# Reading a nanobody interface on a Colwellia DUF5335 protein

The target is a DUF5335 family protein from an unclassified Colwellia, possibly a single domain of it: MTKYEIEPFNWQYLLNQLSIELENKTIHVEIIGESIGDLFKARDMTLIELIYDNKKDTVKIVCDHLVHLIKSPLTISFQQDQGVMNAIEILDDNVKKNVVKFKDPFLVPRP

The starting binder is a nanobody (VHH): EVQLVESGGGLVQAGGSLRLSCVASGIISIFNALAWYRQPPGNERDWVATISIFNTNYADSVKGRFTVSRDNAKNTLYLQMNSLEPEDTATYYCWDNRRKIWGQGTLVTVSS

The predicted pose of the binder on its target:
Amino acid sequence: MTKYEIEPFNWQYLLNQLSIELENKTIHVEIIGESIGDLFKARDMTLIELIYDNKKDTVKIVCDHLVHLIKSPLTISFQQDQGVMNAIEILDDNVKKNVVKFKDPFLVPRP
Amino acid sequence: EVQLVESGGGLVQAGGSLRLSCVASGIISIFNALAWYRQPPGNERDWVATISIFNTNYADSVKGRFTVSRDNAKNTLYLQMNSLEPEDTATYYCWDNRRKIWGQGTLVTVSS
């Protein structure tokens, strides 16, 4: 598994583009603490909106059964595994990993 | 239904340059990688370059001479080919890996 950190100046643009691609698609949300493992899981959610609001410095994840706000994210990274981009990770200011996993991942061809 | 159309091929002398274009008839996700392949006469199709949100990668034979780029607003993939050699003679194809589609190809002939 490889992580690709997104530059903060691109957060709003890239998350908006990802939100468009994943609108009404199935995702999973996990919140992972470094020392205690999985803190929260929501499976088979339908994504409505995924944005970074640069004025409030907040990531907003809206699903059919969940609204999750992540204030002051430290990093935002794409996750790649075996030639597919299958998740985005948002590290919050409490050093928790907020992971949005895509049921239908994006292919990334190997050289 | 998305289609890919390559253009910009032609006859060029060794040492010259060409820029190839691949225009998609519909929106292709920026998160999907796109690639250039080439098929030399009488040979198999070879990978040339890939562009993704993560990086660009090149075959060793074209590194430093070819540059892949992408204009998402125009749904267009480019291949800038500099310092062309006779061994670069091939039909060049663009490839969308998610849709598993090829363009029809554009012929590049490099004369010595």

On the target, the site takes in a helical stretch (Y13, L14, Q17, L18, I20, E21, L22), strand residues (Y4, K25, F78, Q80, M85), the loop residue I6 and the tail from D104 to P111. Numbering runs sequentially along each chain, with no antibody scheme.

Every structure and every shift in binding here comes from computation, not experiment. The starting nanobody, our first running best, has no reliably modelled position on the target.

## Step 1: S29->N

What happens when a small CDR1 hydroxyl becomes an amide?

Result: S29->N ranks lower than the start and is dropped. Neither design is placed reliably, so contacts cannot explain the difference.

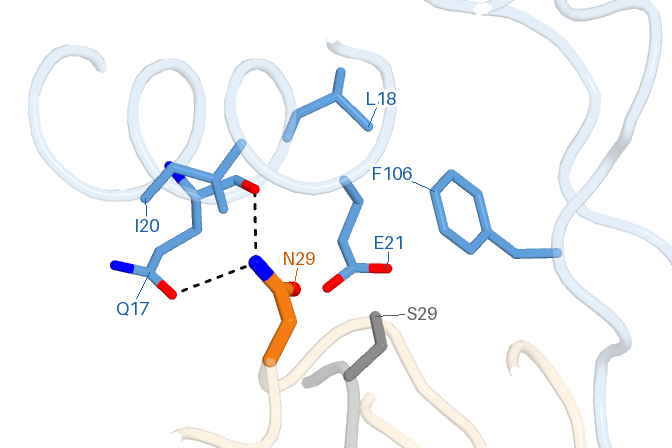
S29->N is shown with target Q17, I20 and E21, the old side chain gray, the new one orange and the target's residues blue. Here and below, any dashes link polar atoms that lie close in one sampled model; the description keeps to bonds found in a majority of the models.

## Step 2: A33->P

How does CDR1 respond to a proline?

Result: A33->P comes out about level in the prediction and is not kept. Proline restricts the backbone, but the binding mode remains unresolved.

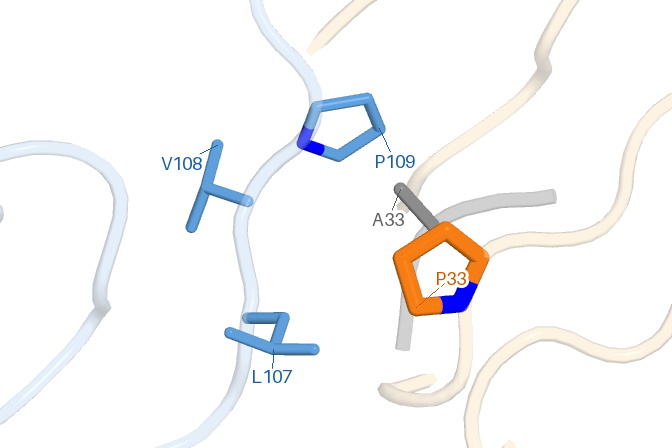
A33->P is shown with target L107, V108 and P109.

## Step 3: N32->S

What about a shorter polar side chain in CDR1?

Result: N32->S underperforms in silico, so the start stays. Without a dependable complex for either design, the cause is unknown.

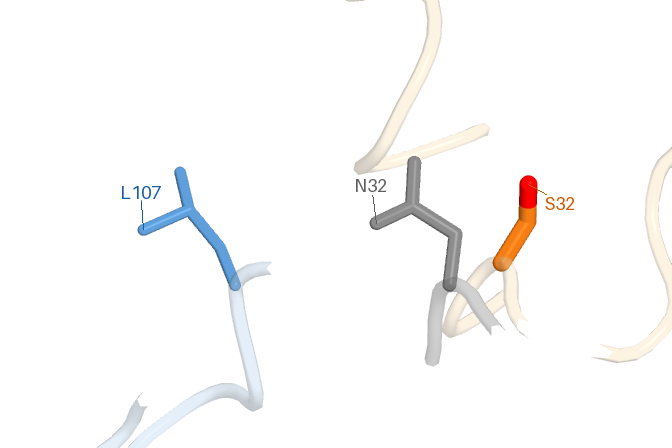
N32->S is shown with target L107.

## Step 4: F54->Y

What does adding a hydroxyl to this CDR2 ring do?

Result: F54->Y is inferior by the score and is set aside. The ring becomes more polar, but there is no trustworthy interface in which to interpret that.

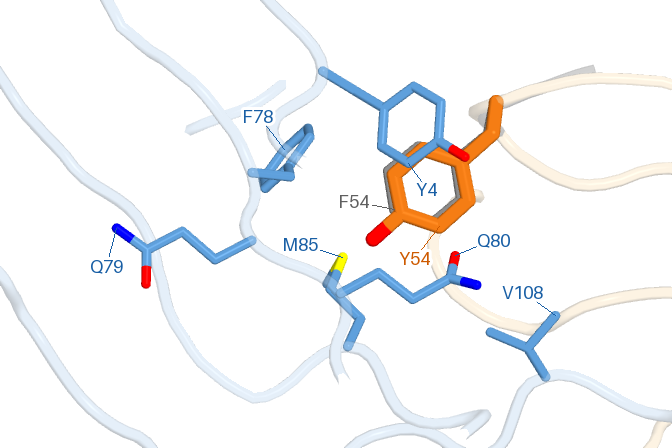
F54->Y is shown with target Y4, F78, Q80 and M85.

## Step 5: S29->N + F31->L + W95->F

How do an amide and a leucine in CDR1 combine with a smaller aromatic at the base of CDR3?

Result: S29->N + F31->L + W95->F ranks far higher and becomes the running best, carrying all three mutations forward.

A well-defined complex now appears. Binder N29 hydrogen-bonds to the backbone of target Q17 and rests against Q17 and E21. Binder L31 nestles among target Q17, L18, F78 and F106, a largely nonpolar patch that plausibly suits leucine. Binder F95 makes no persistent contact. No one mutation can take the credit, and S29->N alone ranked lower in step 1.

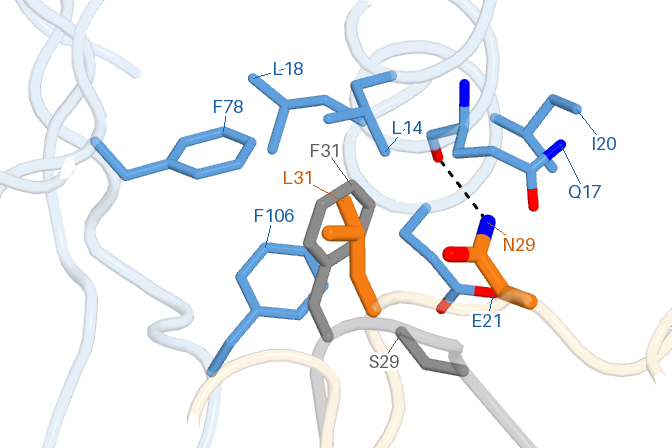
F31->L and S29->N are shown with target Q17, L18, E21, F78 and F106.

## Step 6: R98->K

Are two positive side chains interchangeable in CDR3?

Result: With R98->K the modelled interaction gets much weaker, and arginine stays.

Binder R98 forms salt bridges with target E21 and D104, hydrogen-bonds to the backbone of D104 and P105, and lies against F106. The lysine variant has no reliable placement. Lysine keeps the charge but probably cannot reach so many partners at once, as arginine's broad, flat guanidinium group can.

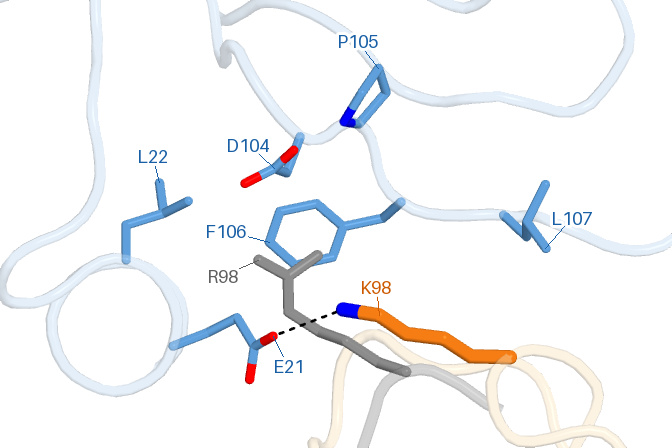
R98->K is shown with target E21, D104, P105 and F106.

## Step 7: A33->T

What follows from a branched, polar residue at this CDR1 position?

Result: A33->T comes out far behind in the prediction and is discarded.

Binder A33 sits against target L107, and with threonine the complex becomes uncertain. A branch and a hydroxyl may fit poorly beside the nonpolar tail. Proline's neutral outcome in step 2 says little here, since that design had no settled interface to disturb.

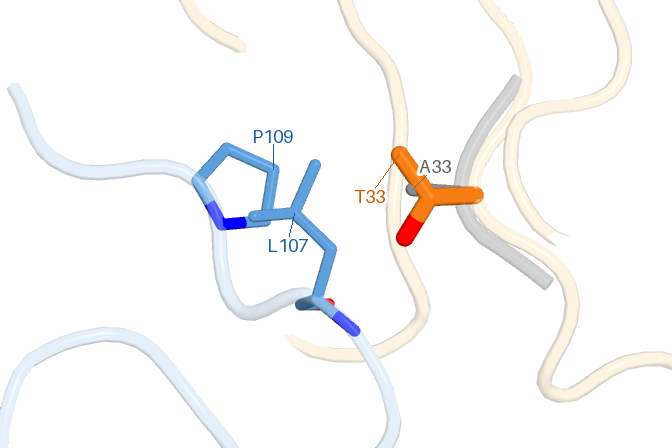
A33->T is laid onto the earlier design's pose, with target L107 and P109.

## Step 8: N55->E

What does a longer, negatively charged residue do in CDR2?

Result: N55->E greatly outperforms the running best in silico and replaces it.

Binder N55 touched target P109 and hydrogen-bonded to its backbone. E55 instead hydrogen-bonds to target Y4 and Q80, leans on V108 and forms a salt bridge with R110. Glutamate's reach and its ability to accept hydrogen bonds likely suit these partners.

The surroundings shift too. Binder N29 gains a hydrogen bond to target Q17 as binder I30 loses its backbone bond there. Binder A33 trades target L107 for V108, framework W47 picks up target P111, and binder S52 leaves target P109.

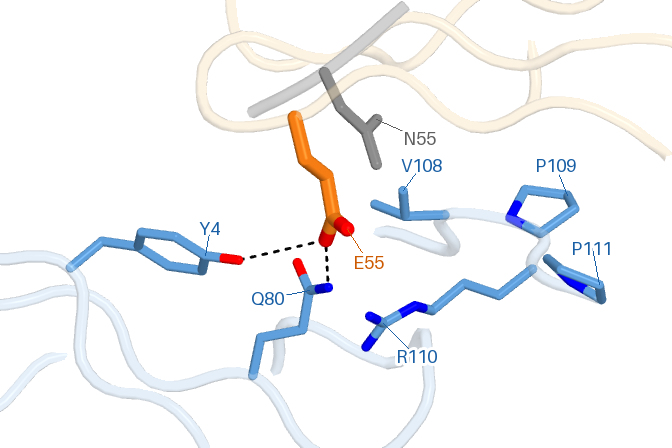
N55->E is shown with target Y4, Q80, V108, P109 and R110.

## Step 9: N97->A

What if a CDR3 amide is trimmed to a methyl group?

Result: N97->A ranks higher and joins the running best.

Binder N97 lay against target P109, whereas A97 meets both L107 and P109. A small nonpolar group probably lets this part of the tail settle closer. Elsewhere, binder A35 gains target P109, binder E55 shifts its packing from target V108 to Y4, and binder R98 shifts packing from target E21 to D104.

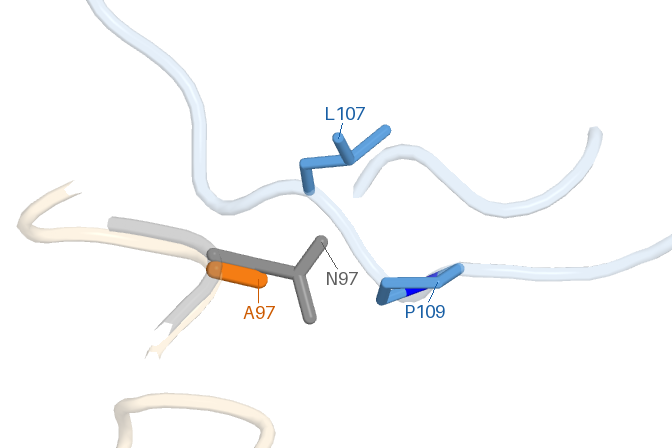
N97->A is shown with target L107 and P109.

## Step 10: L31->F + I53->V + A97->D

How do a CDR1 ring, a shorter CDR2 side chain and a CDR3 acid fare together?

Result: L31->F + I53->V + A97->D is far inferior by the score, and none is kept.

The variant cannot be placed with confidence. In the running best, binder L31 occupies the patch around target L18, binder I53 touches target L14, and binder A97 meets target L107 and P109. A charge beside those nonpolar tail residues could be costly, but this step cannot apportion blame.

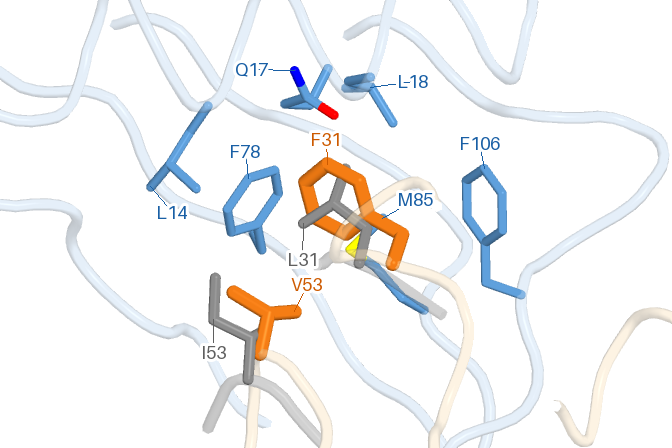
L31->F and I53->V are shown with target L14, L18, F78 and F106.

## Step 11: R98->G

What happens when this CDR3 side chain is removed altogether?

Result: R98->G ranks far lower and is not adopted.

Binder R98 bridges target E21 and D104 and hydrogen-bonds to the backbone of E21, D104 and P105. Glycine offers no side chain for this and may loosen the loop as well. No dependable complex remains.

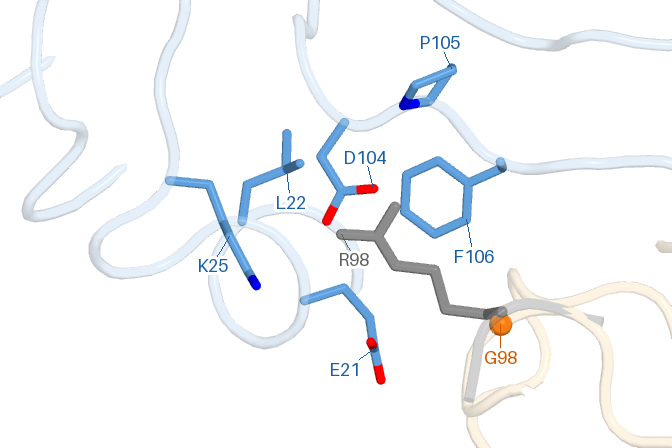
R98->G is laid onto the earlier design's pose, with target E21, D104, P105 and F106.

## Step 12: N32->K

How does a long, positive side chain fare in CDR1?

Result: The modelled interaction becomes much weaker with N32->K, so asparagine remains.

Binder N32 only grazes target E21 and F106, yet the lysine variant loses its defined position. Such light contacts do not explain the drop. Since serine also ranked lower, asparagine may help shape the loop.

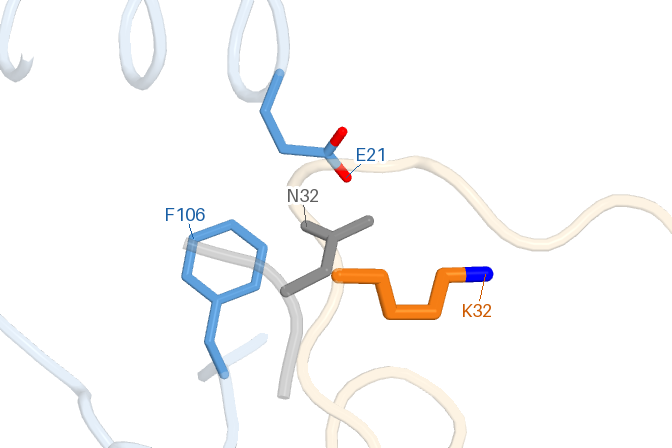
N32->K is shown with target E21 and F106.

## Step 13: R98->S

What does a small hydroxyl do in place of the CDR3 arginine?

Result: R98->S underperforms heavily in silico and is dropped.

The placement again turns uncertain. Serine can hydrogen-bond, but it is uncharged and presumably too short to span target E21 and D104. Taken with lysine and glycine, it suggests that arginine's shape and charge both matter.

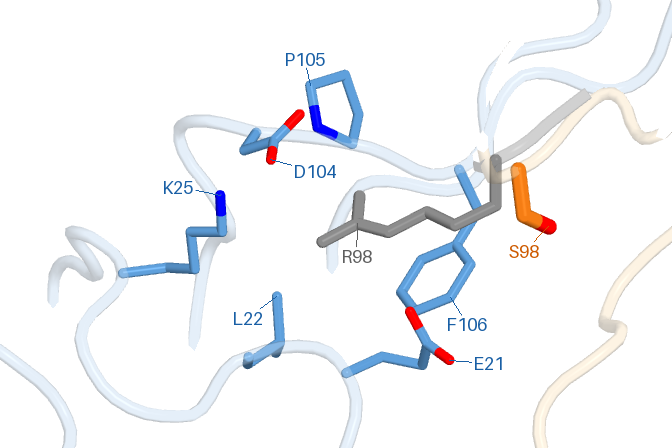
R98->S is laid onto the earlier design's pose, with target E21, D104, P105 and F106.

## Step 14: I53->V

What is the effect of one carbon fewer in CDR2?

Result: I53->V ranks about the same, leaving the running best unchanged.

Binder I53 rests on target L14, which valine only brushes, and binder E55 stops packing against target Y4. These contacts seem to contribute little. The drop in step 10 therefore more likely involves L31->F, A97->D or the combination.

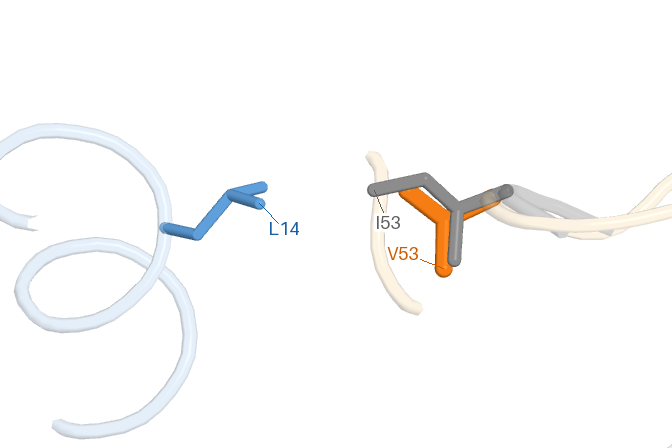
I53->V is shown with target L14.

## Step 15: S52->R + F54->K + R98->K

How do two new positive charges in CDR2 combine with a lysine in CDR3?

Result: S52->R + F54->K + R98->K falls far behind in the prediction and is discarded.

No reliable binding mode emerges. Binder S52 had touched target V108, and binder F54 had nestled among target Y4, I6, F78 and M85, largely nonpolar surroundings for a charge. However, R98->K alone caused a large drop in step 6, so the CDR2 mutations cannot be judged separately.

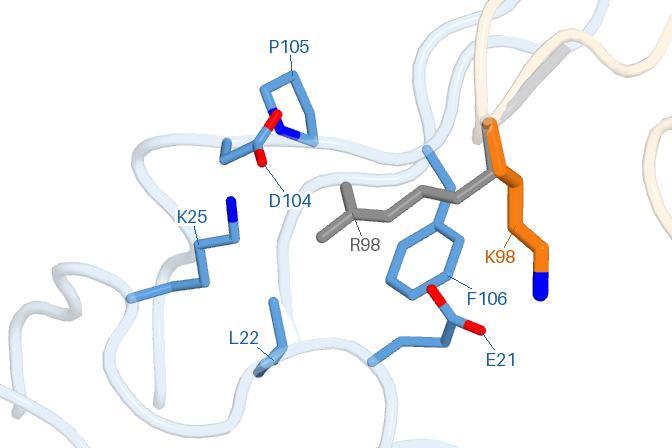
R98->K is laid onto the earlier design's pose, with target E21, D104, P105 and F106.

## Step 16: L31->T + S52->E + E55->N

What comes of a CDR1 threonine together with moving the CDR2 acid?

Result: L31->T + S52->E + E55->N ranks far lower, and the running best stands.

The complex is no longer well defined. Binder T31 offers less nonpolar surface to target L18, F78 and F106, and binder E52 brings charge to a position beside target V108. Binder N55 reverses the gain of step 8, which introduced hydrogen bonds to target Y4 and Q80. Each could contribute.

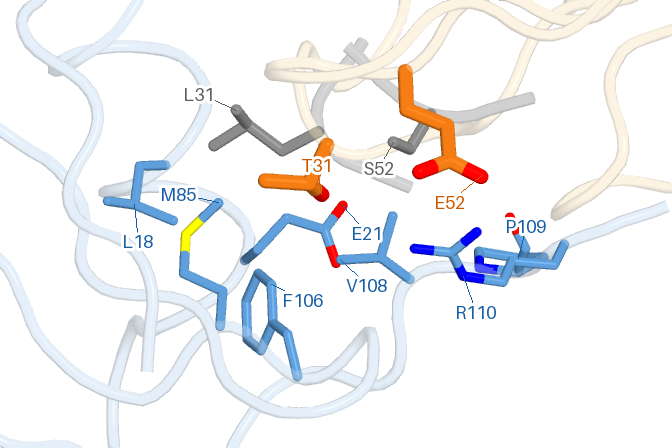
L31->T and S52->E are shown with target L18, F106, V108 and P109.

## Step 17: N32->E + T50->A + F54->W

How does a CDR1 acid pair with one smaller and one larger residue in CDR2?

Result: By the score, N32->E + T50->A + F54->W is far inferior, so it is not carried forward.

Its position on the target is unresolved. Binder T50 hydrogen-bonds to the backbone of target P109, which alanine's side chain cannot do. Binder E32 might repel target E21, and binder W54 might crowd target Y4 and F78. These possibilities cannot be separated.

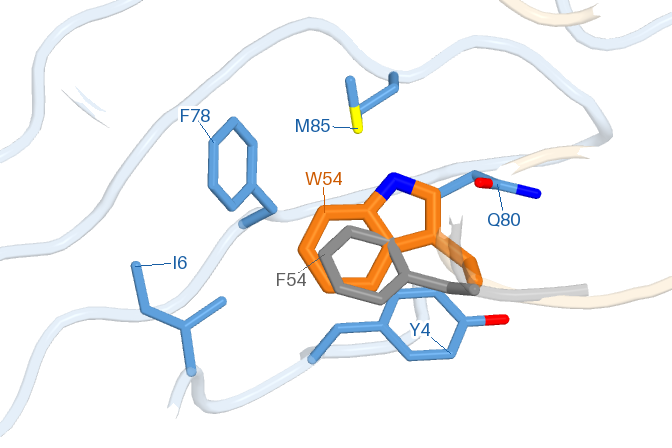
F54->W is laid onto the earlier design's pose, with target Y4, I6, F78 and M85.

## Step 18: L31->F + F54->L + R99->Q

What if CDR1 and CDR2 exchange leucine and phenylalanine while CDR3 gives up a charge?

Result: L31->F + F54->L + R99->Q makes the modelled interaction much weaker, and all three are dropped.

Here the complex stays well defined. Binder F31 keeps leucine's partners and adds target L14 and M85. Binder L54 keeps target Y4, F78 and M85 but loses I6, while binder Q99 gives up arginine's salt bridge with target E21. Binder N29 also loses packing and a hydrogen bond at target Q17, and binder E55 loses packing on target Y4. Wider contact at one position need not improve the whole design.

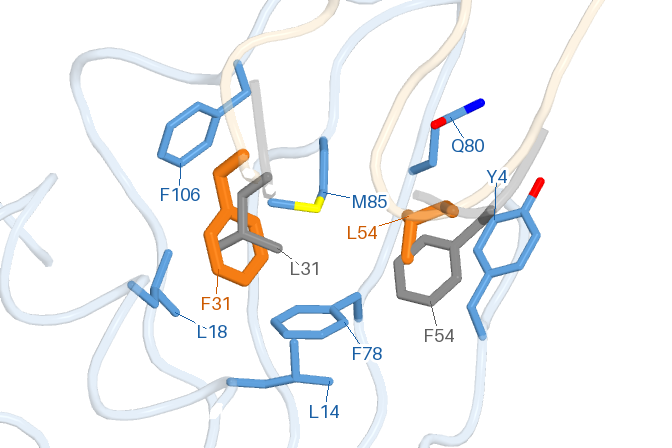
L31->F and F54->L are shown with target Y4, L14, L18, F78, M85 and F106.

## Step 19: N29->D + I30->T + F54->Y

How do three more polar residues across CDR1 and CDR2 fare?

Result: N29->D + I30->T + F54->Y comes out far behind in the prediction and is set aside.

The variant has no dependable placement. Unlike asparagine, binder D29 cannot donate a side-chain hydrogen bond to target Q17, and it brings negative charge near target E21. Binder T30 has less nonpolar surface than isoleucine for target Y13 and Q17. Tyrosine at binder position 54 also ranked lower in step 4, though its share here is unknown.

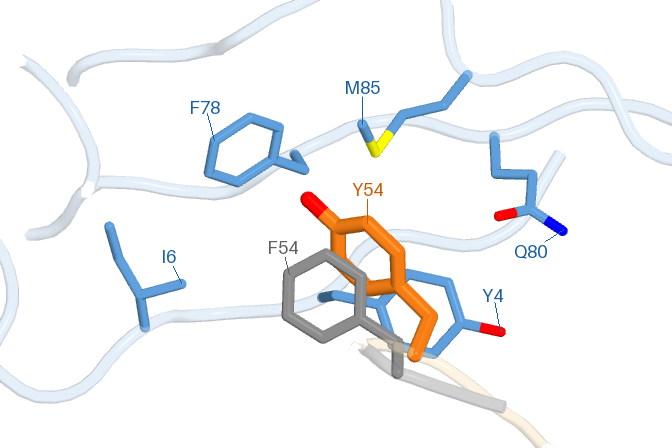
F54->Y is laid onto the earlier design's pose, with target Y4, I6, F78 and M85.

## What this target wants from a binder

The overall best is the design from step 9, carrying S29->N + F31->L + N55->E + W95->F + N97->A. It ranks far higher than the start, and its interface is predicted with confidence.

Its sequence is: EVQLVESGGGLVQAGGSLRLSCVASGIINILNALAWYRQPPGNERDWVATISIFETNYADSVKGRFTVSRDNAKNTLYLQMNSLEPEDTATYYCFDARRKIWGQGTLVTVSS

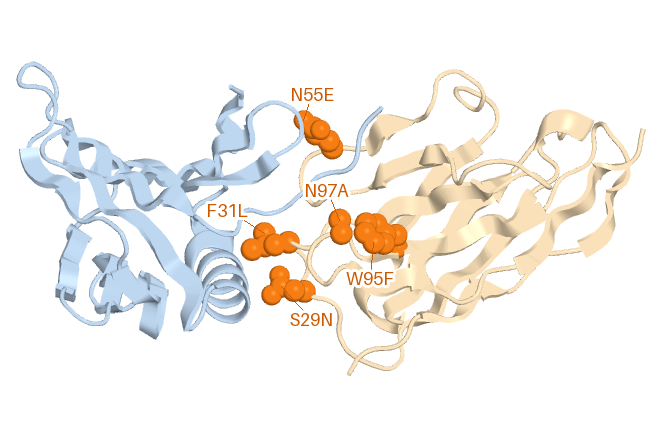
The whole final complex is shown with the target pale blue, the binder pale orange and the side chains that differ from the start as orange spheres.

The predictions most clearly favor arginine at binder position 98, linking target E21 to D104 and the tail's backbone. They also favor glutamate at binder position 55, hydrogen-bonding to target Y4 and Q80. Its salt bridge with target R110 does not persist in the final model.

Along the target's tail, from L107 to P109, the predictions favor small nonpolar side chains, with alanine at binder positions 33 and 97. Binder A35, W47, T50 and S52 complete this face.

Binder L31 and F54 cover the nonpolar surface around target F78, binder N29 and I30 meet the helix at target Q17, and binder R99 pairs with target E21. Support for these choices is less direct, coming mostly from contacts and combined mutations, and F95 likewise arrived only in combination. Binder position 53 accepts isoleucine or valine.

The predictions argue against lysine, glycine or serine at binder position 98, threonine at 33, and lysine or serine at 32. More tentatively, they discourage adding charge or polarity where the binder meets the target's nonpolar patches.